Reshaping a minibinder against a MIP18 family-like domain

The binder covers a largely hydrophobic patch formed by two helices and the neighbouring loops, with charged side chains along its rim. That surface belongs to a MIP18 family-like domain-containing protein from Hyphomicrobiales. Nothing here has been made or tested, so every structure and binding effect is a prediction.

Target: MEPKQLERIKACVREALRAVQDPELAVNLVDLGMIYAVEISDDGMVHVKMTTTTRGCPAAGFLTQAVQACIEEIEGVTGARVELTYEPEWKPEMAIPEVQAIFAAPSF

Starting binder: PREEIERLYRETLRLAGDPEMVREIEREFRRAALKSYLEMLNFLQLAIMEVGMRNGESDEAMSLYLRIIRMILRVRRALQ

The two are predicted to dock like this:
């Protein structure tokens, strides 16, 4: 796979995953920092590592299925595998600065 | 896409079932409808997940959820 197409697919994955919101915070998964890794194989298979804001989240099935569906719709993707992990466990500091401001993150 | 969003909304109400939950969904959906189609859909994705968490996740609730997500993808692409 050519490097430009790889970067296009990675950007498309992140944009598509902004469609999916966490039910506790009503903020998309990308901005919350819940997407830990996006890896794309030479054949177009996408592997995503993701988490939930709390271990054992009852919505985890919804979220992982949504992530899979979003990725499968991207041009050039041949399949998707979604891995739910809590290593590391999610922390508010993983969210983008705009979302962290909602949590009243410390600053000087 | 209004007719499709209205169908997704009515199915969400049916799956919620509980009168108090139905009233909450109706109120918030009307509020979102004053803003945009995307706000309506974003509310519906949260509502159906809440339905699934309260009433037990089912194949029907998951199917509706994924239909809502796919509609969001279409609307977001149209806005690009």
């Amino acid at each position: 796979m050519e490097p430009k197409q790889l970067e296009r697919i990675k950007a498309c994955v992140r944009e598509a995953l902004r469609a999916v919101q966490d039910p506790e915070l009503a903020v998309n998964l990308v901005d919350l920092g819940m997407i830990y890794a996006v890896e794309i194989s030479d054949d177009g298979m996408v592997h995503v590592k993701m988490t939930t804001t709390t271990r054992g989240c009852p919505a985890a099935g919804f979220l992982t299925q949504a992530v899979q569906a979003c990725i499968e719709e991207i041009e050039g993707v041949t399949g998707a595998r979604v891995e739910l992990t809590y290593e590391p466990e999610w922390k508010p500091e993983m969210a983008i600065p705009e979302v962290q401001a909602i949590f009243a993150a410390p600053s000087f | 896409p209004r007719e499709e969003i209205e169908r997704l909304y009515r199915e969400t109400l049916r799956l919620a079932g509980d009168p108090e939950m139905v009233r909450e969904i109706e109120r918030e959906f009307r509020r979102a409808a004053l803003k945009s189609y995307l706000e309506m859909l974003n509310f519906l994705q949260l509502a159906i997940m809440e339905v699934g968490m309260r009433n037990g996740e089912s194949d029907e609730a998951m199917s509706l959820y994924l239909r809502i997500i796919r509609m969001i993808l279409r609307v977001r692409r149209a806005l690009q």

The 80-residue binder meets the target mainly through its third and fourth helices. Each step makes one swap in the parent sequence, meaning the best design so far.

We begin with L46I, in helix 3, where the leucine rests on the target's A26. Against the parent sequence, it likely ties on binding. Isoleucine leans on the target's P23 instead, apparently trading one small hydrophobic contact for another. The parent keeps leucine.

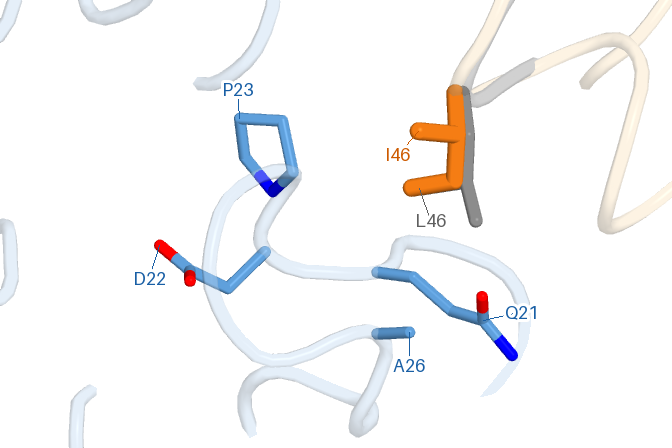
L46I beside target Q21, D22, P23 and A26, with the old side chain gray, the new one orange and the target's residues blue. Only one of the repeated predictions is pictured each time, with dashes for its possible hydrogen bonds; the discussion ignores those that don't recur across predictions.

Y65P replaces a helix 4 tyrosine that lies against the target's F62 and A66. The swap probably impairs binding and is dropped. Proline reaches only F62, the binder shifts, and its Q45 loses its hydrogen bonds to the target backbone. Losing the ring and straining the helix could both contribute.

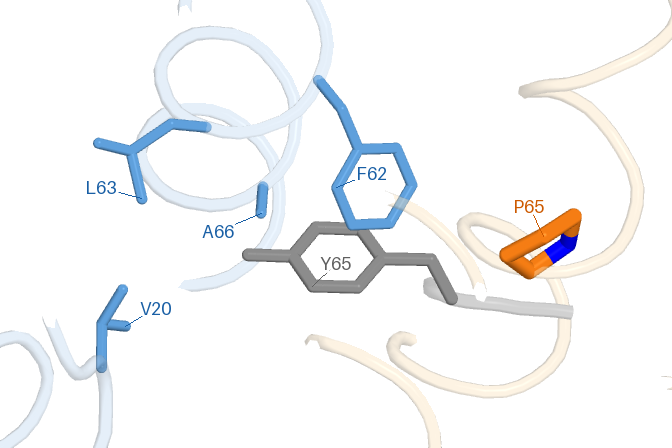
Y65P with target V20, F62, L63 and A66.

R70M, also in helix 4, removes an arginine that forms a salt bridge with the target's E73. Predicted binding holds, and the parent is unchanged. Methionine lies along target A69, C70 and E73, and that packing may make up for the missing charge pair.

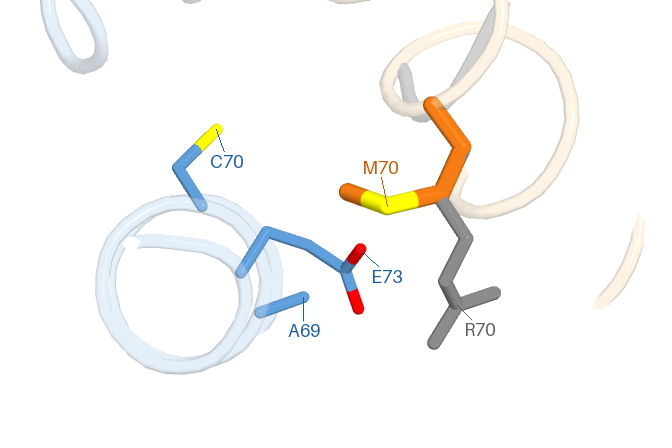
R70M with target A69, C70 and E73.

Q45L changes a helix 3 glutamine that hydrogen-bonds to the backbone of target A19 and Q21. The variant is predicted to bind far more weakly, so glutamine stays. Leucine only grazes those residues, and the binder's N42 loses touch with Q21. A hydrocarbon side chain cannot satisfy backbone polar groups, which likely explains the cost.

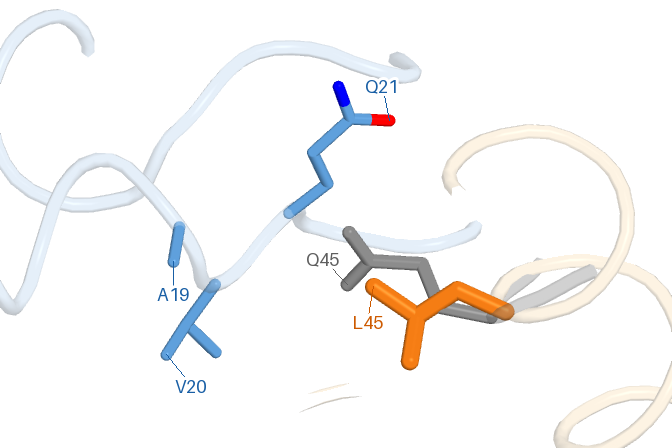
Q45L with target A19, V20 and Q21.

In helix 4, L73 sits against the target's A16, A19 and C70. Swap in L73R and the binder is expected to bind just like the parent, which stays in place. Arginine gives up the alanines but hydrogen-bonds to the C70 backbone and pairs with target E73, so polar gains plausibly offset lost packing.

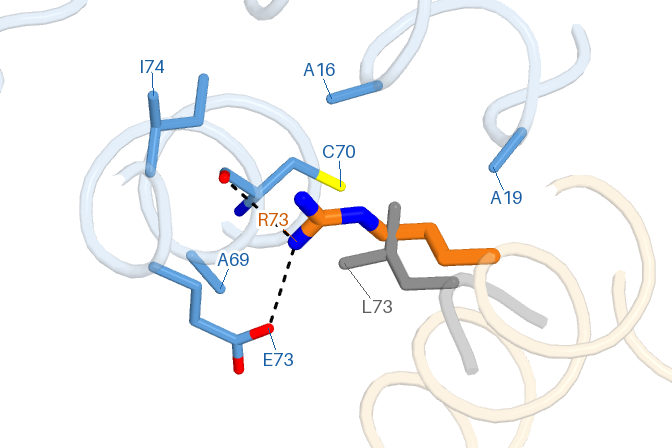
L73R with target A16, A19, C70 and E73.

E57F alters the loop between the two binding helices, where the glutamate touches the target's F62. Computed affinity falls, and the swap is set aside. The ring contacts target P58, A59 and F62, but the binder's M49 loses F62 and L63, and its M53 loses A59. The added bulk seems to displace packing that is worth more.

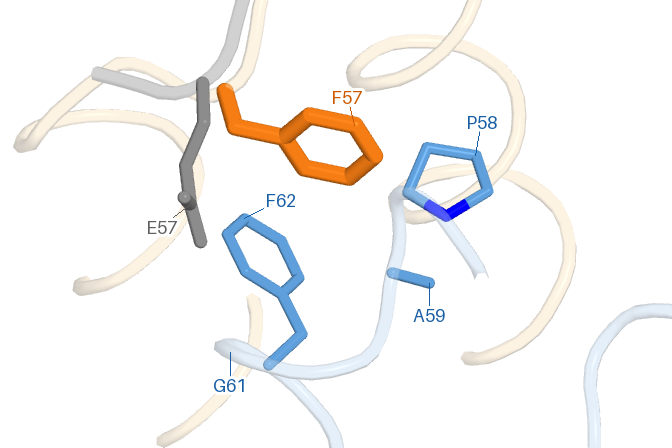
E57F with target P58, A59, G61 and F62.

Y65D returns to the tyrosine lying on target F62 and A66. It likely loses to the parent by a wide margin and is discarded. No reliable bound arrangement emerges, so there are no new contacts to describe. Presumably a short, charged side chain is a poor substitute for a ring on this hydrophobic surface.

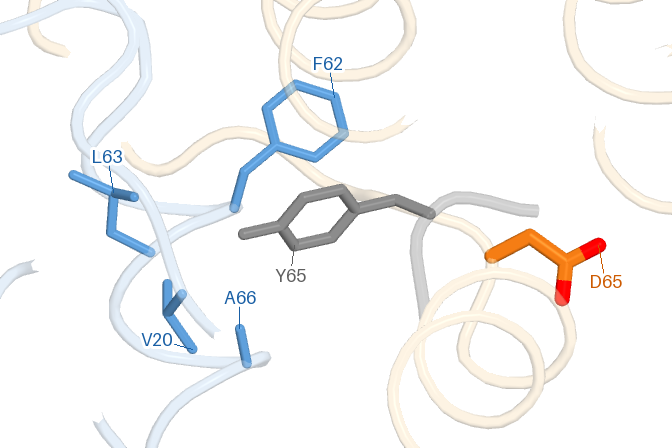
The Y65D variant laid onto the earlier design's pose, with target V20, F62, L63 and A66.

L73I revisits the leucine against target A16, A19 and C70. It probably makes no difference to binding, and leucine remains. Isoleucine keeps only C70. Together with the arginine result, this suggests that the position's alanine contacts are dispensable.

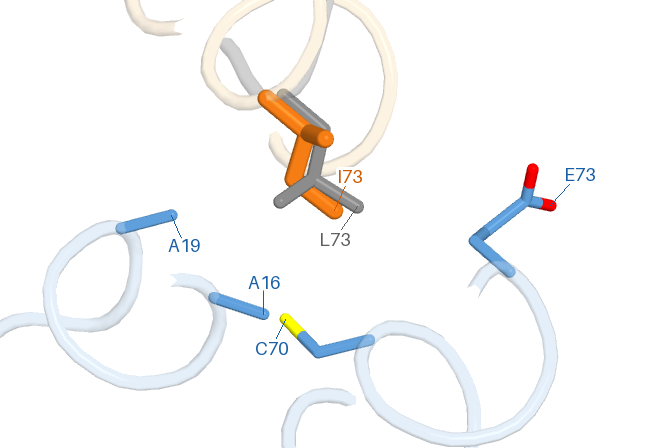
L73I with target A16, A19, C70 and E73.

F29Y adds a hydroxyl to a helix 2 phenylalanine that has no consistent contact with the target. Predicted binding improves, and this variant becomes the parent sequence. Tyrosine makes no lasting target contact either, so the interface does not explain the gain. An effect on the binder's own fold is possible.

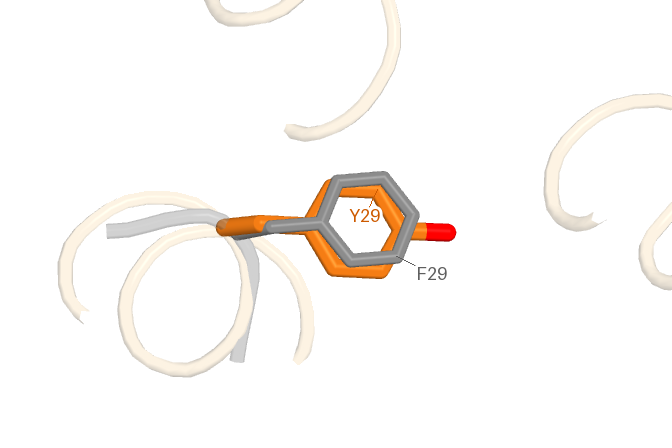
F29Y, with no target residue close enough to be drawn.

R70S shortens the arginine that pairs with target E73. Compared with the new parent, the variant is expected to bind more weakly, so it is not kept. Serine scarcely reaches E73. Unlike methionine, it seems to offer too little packing to replace the salt bridge.

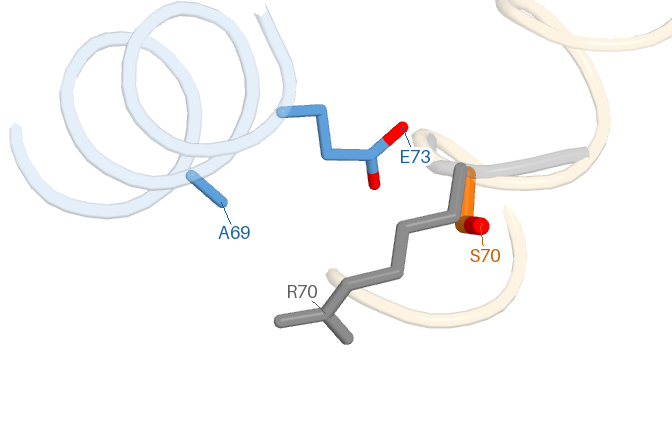
R70S with target A69 and E73.

I69Q puts an amide in helix 4, where the isoleucine sits on the target's A66. The modelled result is a much weaker binder, and isoleucine stays. Glutamine touches target V20, A66 and C70 and hydrogen-bonds to the A19 backbone, while the binder's Q45 loses its bonds to A19 and Q21. The newcomer may be competing with Q45, besides burying a polar group among hydrophobic ones.

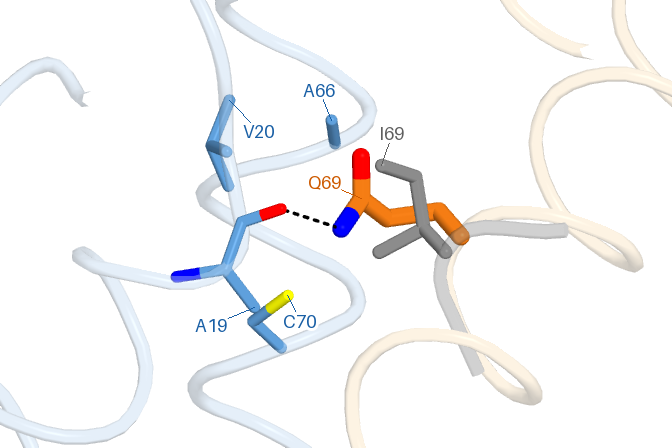
I69Q with target A19, V20, A66 and C70.

Y65F strips the hydroxyl from the ring on target F62 and A66. Predicted affinity rises, and the swap joins F29Y in the parent sequence. Phenylalanine touches the same residues, so the contacts alone show no reason. A purely nonpolar ring may be easier to bury here, which also fits the losses with proline and aspartate.

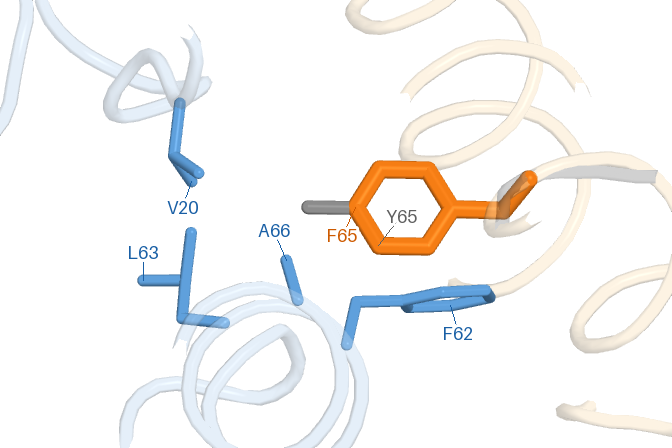
Y65F with target V20, F62, L63 and A66.

I72V trims a helix 4 isoleucine that touches the target's A19. It likely ties with the parent on binding and is not carried forward. Valine still reaches A19, and the binder's I69 picks up target V20, so the extra carbon appears unnecessary.

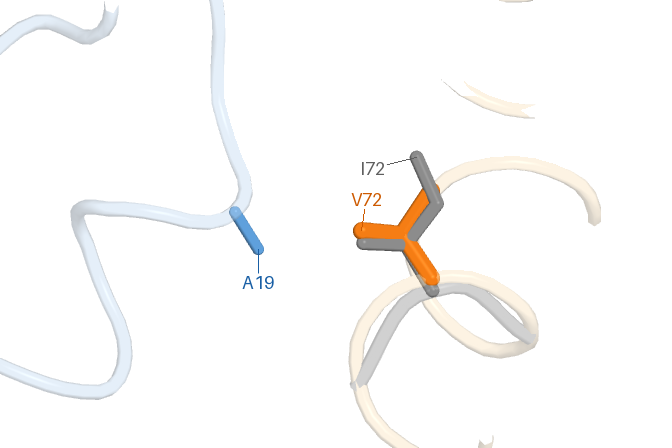
I72V with target A19.

L46M changes the leucine that, in the current parent, rests on target P23 and A26. This probably impairs binding, so leucine stays. Methionine keeps those contacts and adds target D22, which does not obviously explain a loss. Since isoleucine is tolerated, this spot may prefer a compact, branched side chain to a long, flexible one.

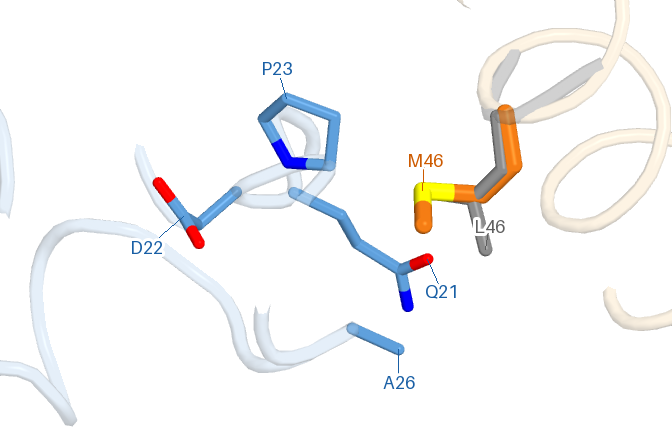
L46M with target Q21, D22, P23 and A26.

E57Q neutralizes the loop glutamate that touches target F62. Modelled binding holds, leaving the parent as it is. Glutamine has no persistent contact with the target, which suggests that neither the charge nor the touch on F62 contributes much.

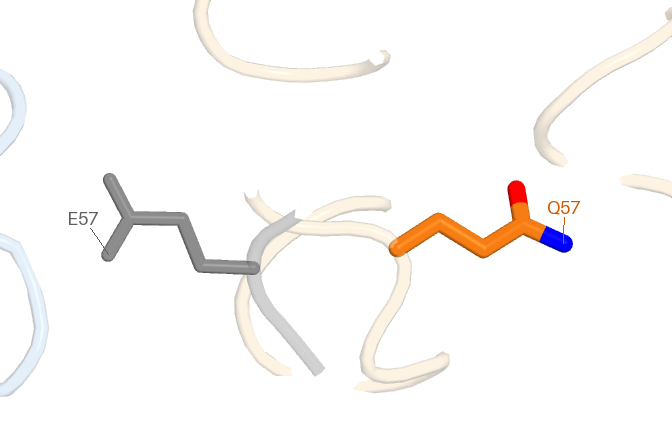
E57Q, with the old binder laid onto the new pose and no target residue close enough to be drawn.

R76M replaces a helix 4 arginine that forms a salt bridge with target E15 and lies against R18 and A19. Variant and parent are predicted to bind about the same, and arginine is retained. Methionine loses the bridge but keeps the packing, so this charge pair at the rim looks optional.

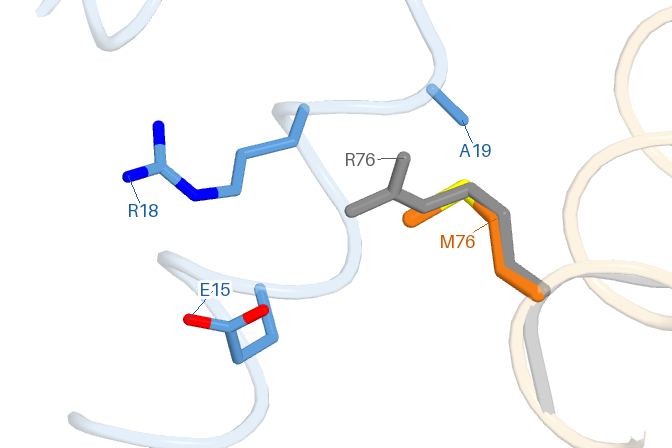
R76M with target E15, R18 and A19.

Q45E puts a charge on the glutamine that bonds to the backbone of target A19 and Q21. The binder is expected to end up binding much like the parent, and the swap is not adopted. Glutamate loses the A19 bond but hydrogen-bonds to both the backbone and side chain of Q21, and touches target V20. Set beside leucine, it suggests that hydrogen bonding to this loop matters more than the exact partners.

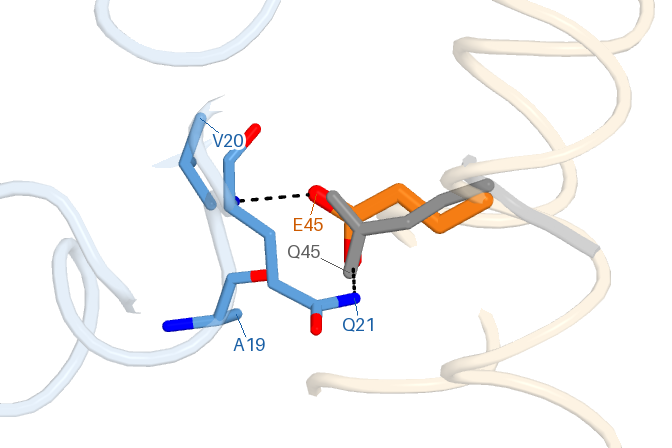
Q45E with target A19, V20 and Q21.

R70E reverses the charge of the arginine paired with target E73. Predicted affinity falls sharply, and arginine stays. The new glutamate sits close to E73, likely turning attraction into repulsion, which would explain a larger loss than serine causes.

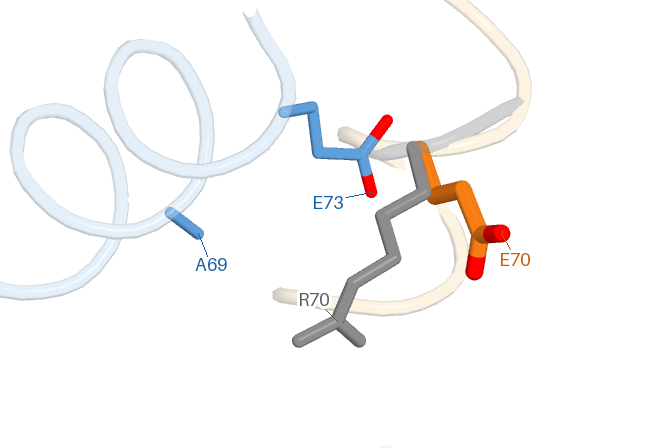
R70E with target A69 and E73.

The best design overall carries F29Y/Y65F. It is predicted to bind far better than the starting binder, and its interface is modelled with confidence.

Final binder: PREEIERLYRETLRLAGDPEMVREIEREYRRAALKSYLEMLNFLQLAIMEVGMRNGESDEAMSLFLRIIRMILRVRRALQ

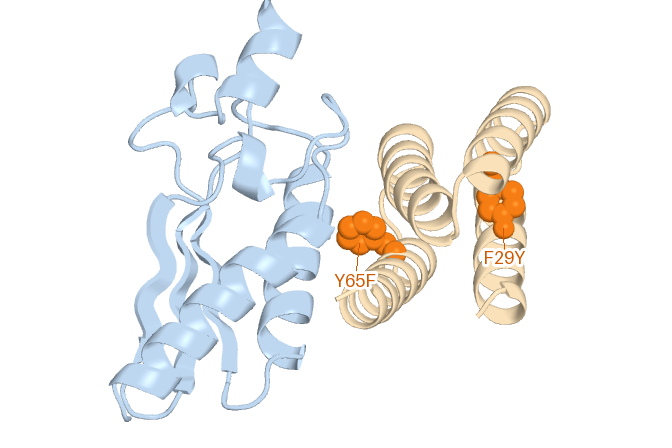
The whole final complex, with the target pale blue, the binder pale orange and the side chains that differ from the start as orange spheres.

For this target, the predictions favor a hydrophobic centre with well-placed polar partners beside it. Binder position 65 does best with phenylalanine on the target's F62 and A66, and position 69 prefers isoleucine to glutamine. Position 45 needs a side chain that can hydrogen-bond to the loop around target Q21, either glutamine or glutamate. Position 70 wants arginine to pair with target E73, or methionine to pack beside it. Leucine or isoleucine suits position 46. The binder's M49 and M53 cover the target around P23, P58 and F62, though neither is varied here.

Binder positions 72, 73 and 76 tolerate the swaps tried, and tyrosine is favored at 29 for reasons the contacts leave open. The predictions argue against proline or aspartate at 65, leucine at 45, methionine at 46, a bulky ring at 57, a buried amide at 69, and serine or, especially, glutamate at 70.